Engineer: The target is a cyclase, or possibly one domain of it: MVYVLIRHVVEDFSKWKPGFDEHGSTRKKSGSKGGMLFRTSDDPNSLAILFEWDTIENARKFTESAELKQKMEEVGVISKPEIIFLDKIEDVIV

The starting design is an 82-residue minibinder: NNNEPDSPEVARLKRRIIRLAAAYINRQIGDPDDAFWIRQAAKGMVRTMAPSKFLRLLREKGEEGLVRYLFERALAVFRANQ

Here is the predicted structure of the unmutated complex.
Amino acid sequence: MVYVLIRHVVEDFSKWKPGFDEHGSTRKKSGSKGGMLFRTSDDPNSLAILFEWDTIENARKFTESAELKQKMEEVGVISKPEIIFLDKIEDVIV
Amino acid sequence: NNNEPDSPEVARLKRRIIRLAAAYINRQIGDPDDAFWIRQAAKGMVRTMAPSKFLRLLREKGEEGLVRYLFERALAVFRANQ
Repeated sequence: MVYVLIRHVVEDFSKWKPGFDEHGSTRKKSGSKGGMLFRTSDDPNSLAILFEWDTIENARKFTESAELKQKMEEVGVISKPEIIFLDKIEDVIV
Repeated sequence: NNNEPDSPEVARLKRRIIRLAAAYINRQIGDPDDAFWIRQAAKGMVRTMAPSKFLRLLREKGEEGLVRYLFERALAVFRANQ
């Protein structure tokens, strides 16, 4: 299990979100276990996504794919994504 | 910032400016991945610009001037996000 943190800006969240949801079956087939979607408090089009992925190999394959880049263009991603692969150390209680 | 929808005329002018900006960016930026993201930023800037602001800038700068303005802004955004 690894985590993938993705940061990017979209042109219009209401246009991006349906395309993101539609792409969910592709993410699942690629090894995604789901995650959380966030937006910044002062820019509703500036997004952060924390995914859980089955393996780093599958996460890199998906995030570096031409198919994802094409999908991002289609749904209106307007900044180069920052993509960070993470290993969880611990849950912080307080 | 402005939620006012573009008129058909403004939408057509925006599509033209986006096309011209993309061609200019392709000539200026050698790395194709960098060029792609700079084009995306320029497109986003035009599409989210209020129609009155877009028309004012187009009038003030002309097509070539507006394309250069968008390139400089998109390049700055791209570099800030690296």

Where does it sit?

Analyst: Against a target helix bearing K69, M72 and E73, the loop from V77 to P81, and nearby E11. The binder meets them mainly with helix 2. All structures and outcomes here are computed, not measured, so real binding may differ.

Engineer: What happens to binding when the binder carries F36R and W37E?

Analyst: It probably deteriorates sharply. In the reference, meaning the best design so far, F36 rests against target K69 and E73, while W37 covers target M72, V77 and S79 through P81. The variant has no reliable pose. Trading both aromatic rings for charges plausibly removes too much packing surface.

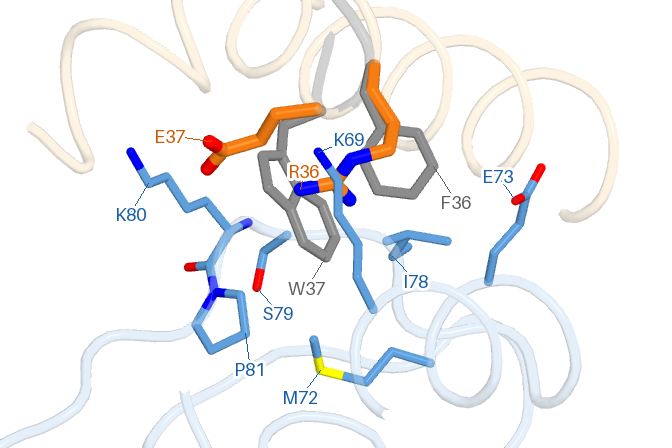
Binder F36R and W37E near target K69, M72, E73 and P81, with old side chains gray, new ones orange and target residues blue. Dashes in these pictures mark polar contacts in a single prediction; some don't hold up in repeat predictions, and the text doesn't count them.

Engineer: How would you categorise D33Y with F36V?

Analyst: Strongly affinity-reducing, by prediction. Binder D33 forms salt bridges with target K69 and K80, which neutral tyrosine cannot keep, and valine has less reach than phenylalanine. Either loss could explain why the binder's placement becomes uncertain.

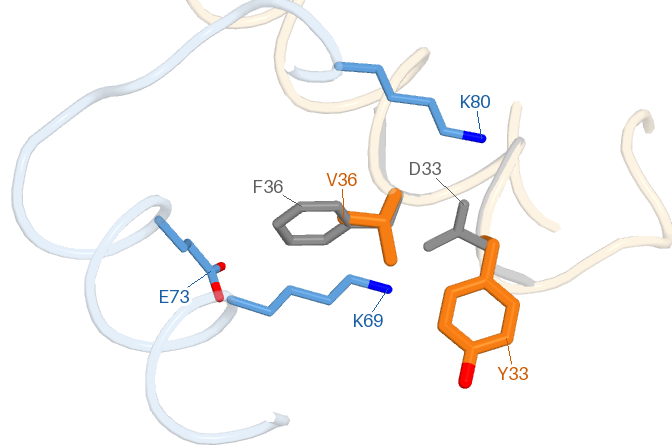
D33Y and F36V beside target K69, E73 and K80.

Engineer: Does the D33Y, F78M variant hold on as well as before?

Analyst: No, it is expected to hold far less well, with no dependable pose. Binder F78, in helix 4, only grazes target K80, so losing the aspartate's charge is the likelier cause, though this step doesn't isolate it.

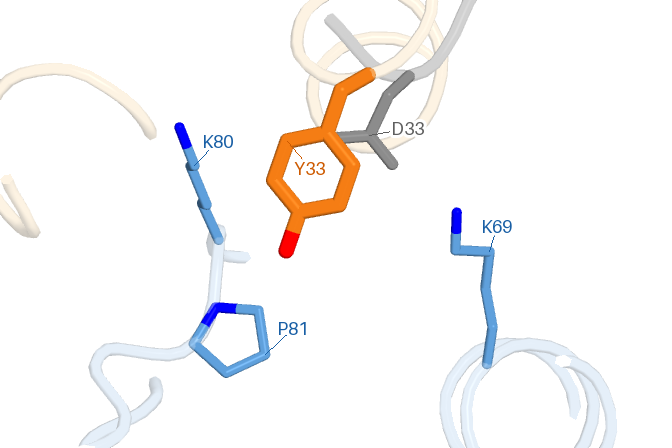
D33Y beside target K69, K80 and P81.

Engineer: What happens with D33K, W37I and Q40V?

Analyst: Binding probably deteriorates greatly. Lysine would face two target lysines, isoleucine is much smaller than tryptophan, and valine cannot make Q40's hydrogen bond to the backbone of target V77. No convincing pose emerges, and all three substitutions may contribute.

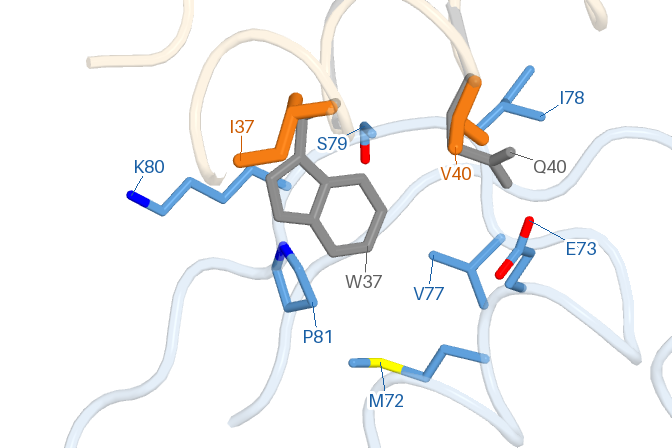
W37I and Q40V overlaid near target M72 and V77 through P81.

Engineer: Categorise D33L with F36D.

Analyst: Predicted to be strongly affinity-reducing, with the placement unresolved. Leucine cannot pair with the target lysines, and aspartate at binder position 36 would replace a packing ring with a negative charge that target E73 may repel. The starting design remains the reference.

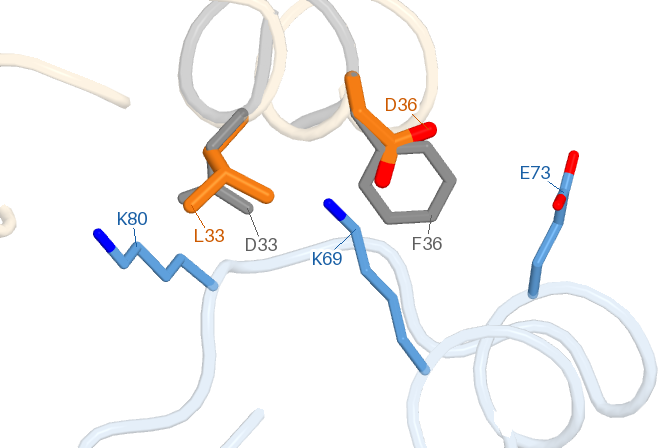
D33L and F36D beside target K69, E73 and K80.

Engineer: Does the F36H, G44W variant hold on as well?

Analyst: Yes, and it is predicted to hold better, so it becomes the reference. H36 hydrogen-bonds to target E73. Where G44 merely brushed target I78, W44 lies across target E11, E74, V75, G76 and I78 and hydrogen-bonds to the E73 backbone. The pose shifts: binder Q40 also reaches that backbone, W37 exchanges target M72 for I78, and D33 loses its bridge to target K69. The added packing and hydrogen bonds may outweigh the losses, but neither substitution earns the credit alone.

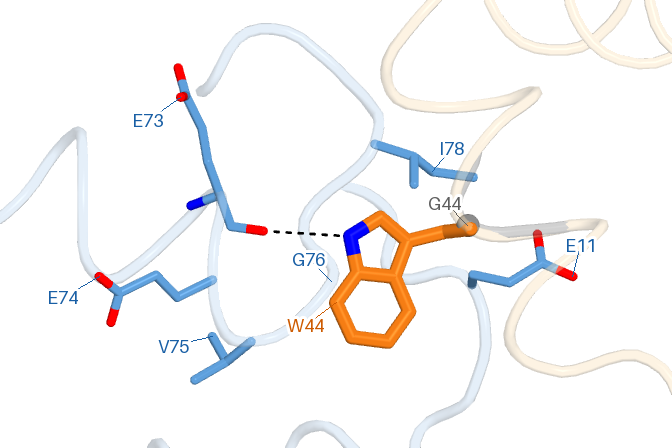
G44W beside target E11, E73 through G76, and I78.

Engineer: What happens with W37I and W44Y?

Analyst: Binding probably falls steeply, and the pose becomes unreliable. Both tryptophans spread over the target in the reference, W37 along the loop from V77 to P81. Smaller side chains presumably cannot cover the same surface.

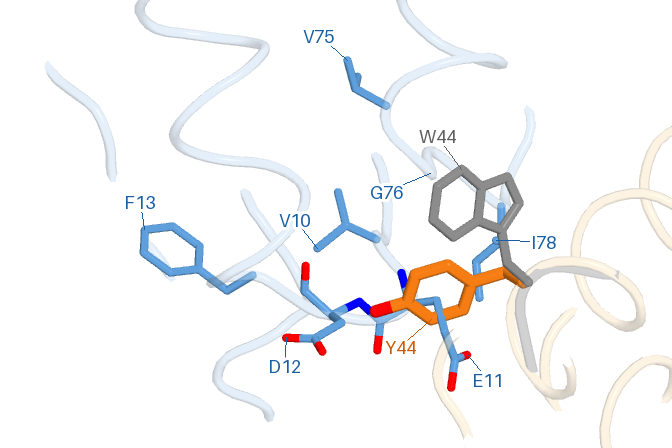
W44Y overlaid near target E11, V75, G76 and I78.

Engineer: Categorise H36F, K61L and N81H together.

Analyst: Affinity-reducing, as modelled. Binder position 36 exchanges its hydrogen bond to target E73 for packing against K69 and E73. Binder H81, in helix 4, touches target V9 and S79 as asparagine did, and position 61, in helix 3, has no lasting contact either way. The lost hydrogen bond might matter in this pose, but the cause is unsettled.

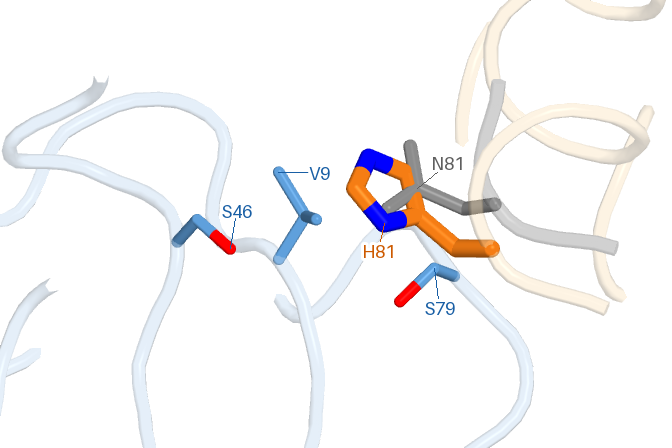
N81H beside target V9, S46 and S79.

Engineer: Does the D6E, W44G variant keep its hold?

Analyst: No, its computed hold is far weaker, without a trustworthy pose. Binder D6 sits in a loop with no steady target contact, so suspicion falls on removing the broad W44 ring with nothing to replace its packing.

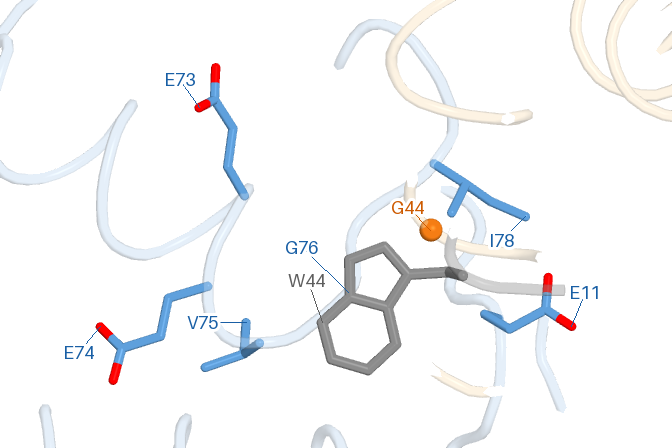
W44G beside target E11, E73 through G76, and I78.

Engineer: What happens with H36F and Q40M?

Analyst: Binding probably deteriorates. F36 leans on target K69 but cannot hydrogen-bond to E73. Binder M40 still touches target E73, yet loses glutamine's contact with target I78 and its hydrogen bonds to the E73 and V77 backbone. Methionine has similar length but lacks the amide that suits exposed backbone.

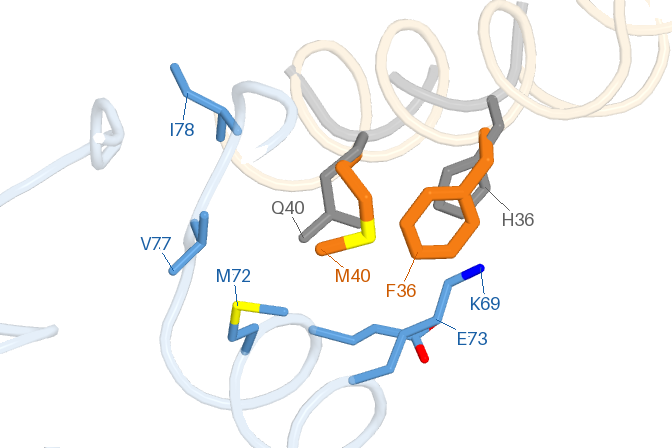
H36F and Q40M beside target K69, E73, V77 and I78.

Engineer: Categorise W37I with V77M.

Analyst: Expected to be strongly affinity-reducing, with no settled pose. The binder's own V77, in helix 4, touches target I78, and methionine might fit differently. Still, every variant with W37 replaced has fared badly, which points to that ring, although it never changes alone.

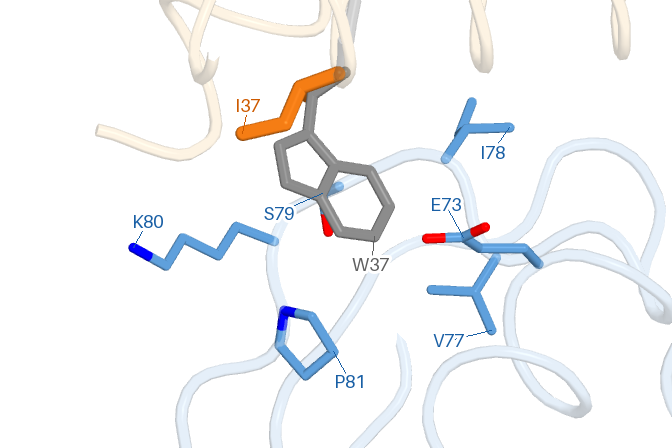
W37I overlaid near target E73 and V77 through P81.

Engineer: Does a variant with A41V, W44Y and M45L hold on as well?

Analyst: No, far less well in the prediction. In the reference, binder A41 touches target I78, M45 touches target E11, and W44 touches both. Valine might crowd this patch while tyrosine covers less of it, but without a credible pose that is conjecture.

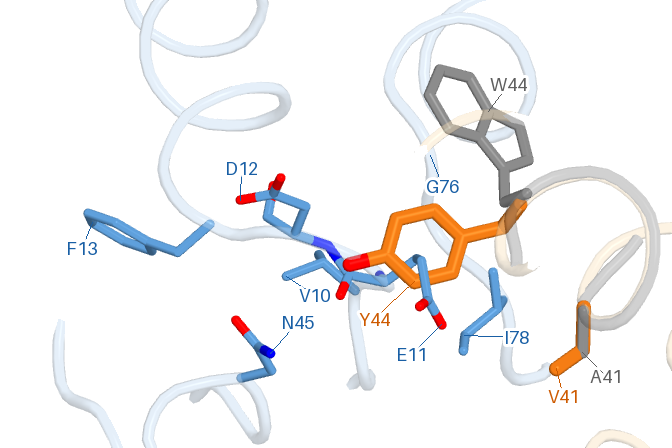
A41V and W44Y overlaid near target E11, G76 and I78.

Engineer: What happens with Q40M and A76D?

Analyst: Binding probably weakens, and the placement is doubtful. Methionine again cannot supply Q40's hydrogen bonds to the target backbone. Binder A76 has no regular target contact, though aspartate there could destabilise helix 4.

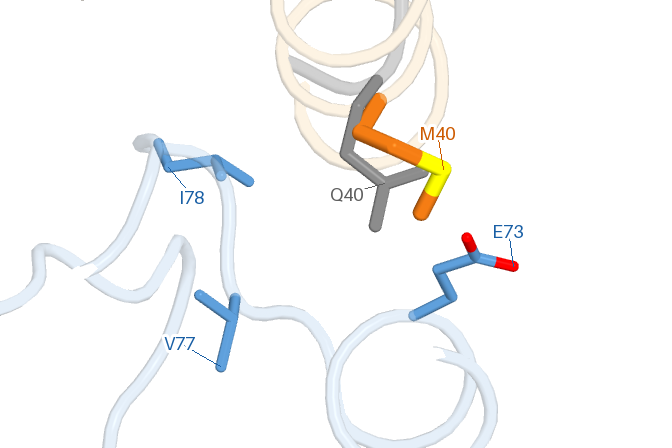
Q40M beside target E73, V77 and I78.

Engineer: Categorise A11R, W44G and V77F.

Analyst: Affinity-enhancing, by prediction, and all three carry into the new reference. Binder V77 touched only target I78, whereas F77 reaches target V9, I78 and S79. Glycine gives up W44's broad contact, and binder R11, in helix 1, makes no steady contact. Meanwhile D33 regains its bridge to target K69, H36 rests on that lysine instead of bonding to target E73, and Q40 loses its bond to the E73 backbone. The new ring on helix 4 may compensate for the missing tryptophan, which would explain why W44G fares differently here.

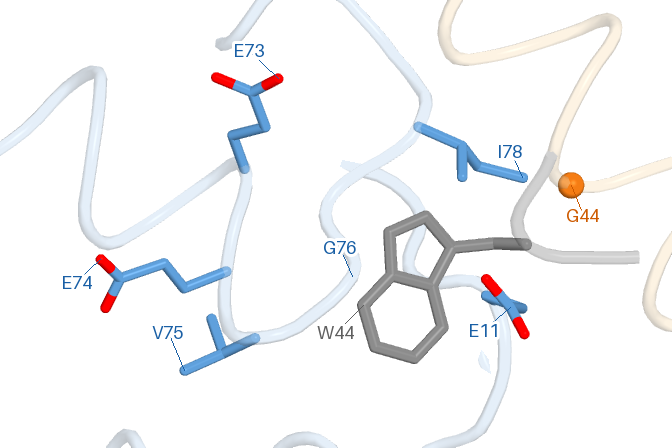
W44G near target E11, E74, V75, G76 and I78.

Engineer: Does the H36F, N81H variant hold on as well as this reference?

Analyst: Yes, and it is predicted to hold far better, becoming the reference. F36 lies against target E73 as well as K69, plausibly using the nonpolar stems of those charged side chains. Binder H81 touches target S79, as asparagine did, so the contacts hardly explain so large a gain. The same pair fared worse earlier, but there it came with K61L, in a design where H36 had a hydrogen bond to lose.

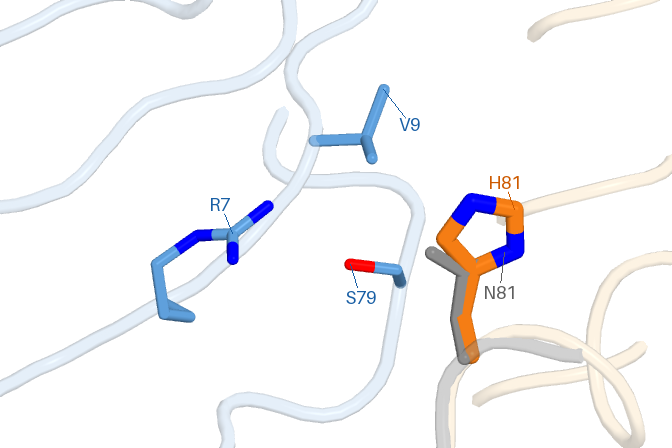
N81H beside target R7, V9 and S79.

Engineer: What happens with A41T and H81L?

Analyst: Binding probably deteriorates sharply. T41 gains a hydrogen bond to the backbone of target I78, which alanine only skimmed. However, binder L81 scarcely reaches target S79, and binder F77 loses its contact with target I78. Looser helix 4 packing may cost more than the new bond provides.

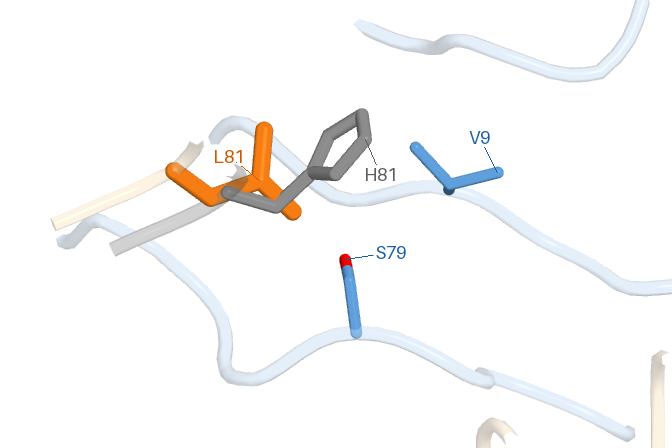
H81L beside target V9 and S79.

Engineer: Categorise P32E with M45I.

Analyst: About affinity-neutral, as computed, so the reference stays. Neither helix 2 position keeps a steady target contact before or after, which fits the lack of effect.

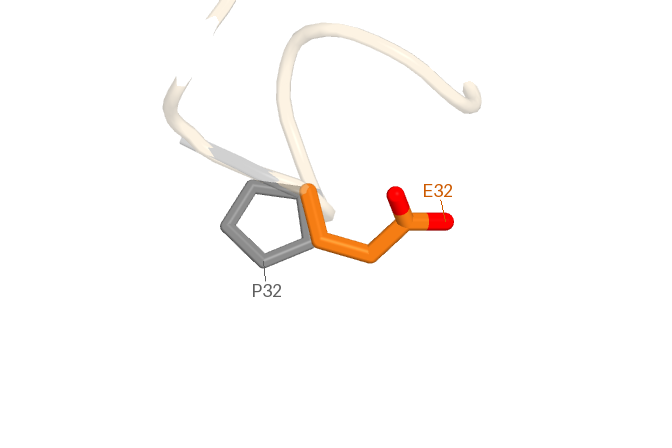
P32E on the binder, with no target residue close enough to draw.

Engineer: Which design is best overall?

Analyst: The one with A11R, V77F and N81H relative to the start: NNNEPDSPEVRRLKRRIIRLAAAYINRQIGDPDDAFWIRQAAKGMVRTMAPSKFLRLLREKGEEGLVRYLFERALAFFRAHQ

It is predicted to bind far better than the starting design, with a confidently modelled interface. Binder positions 36 and 44 are back to phenylalanine and glycine.

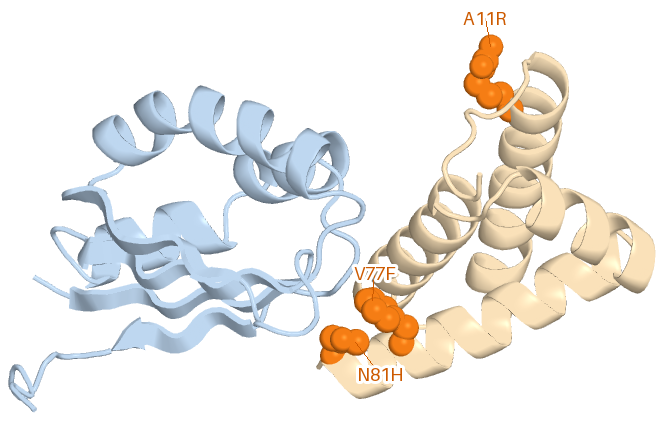
The final complex, with the target pale blue, the binder pale orange and side chains that differ from the start as orange spheres.

Engineer: So what does this target want from a binder?

Analyst: On helix 2, the predictions favor aspartate at 33 to pair with target K69 and K80, phenylalanine at 36 against target K69 and E73, tryptophan at 37 over target M72 and the adjoining loop, and glutamine at 40 to bond with that loop's backbone. Binder R47 and T48 meet target E11, the arginine through a salt bridge, though no step tests them.

On helix 4, they favor phenylalanine at 77 across target V9, I78 and S79, with histidine at 81 beside target S79. Tryptophan at 44 with histidine at 36 offers an alternative, smaller predicted gain.

They disfavor variants that remove the charge at binder position 33, shrink W37, put a nonaromatic residue at 36, drop the amide at 40, or combine T41 with L81. Because the substitutions come in groups, each preference is an inference and may depend on the surrounding design.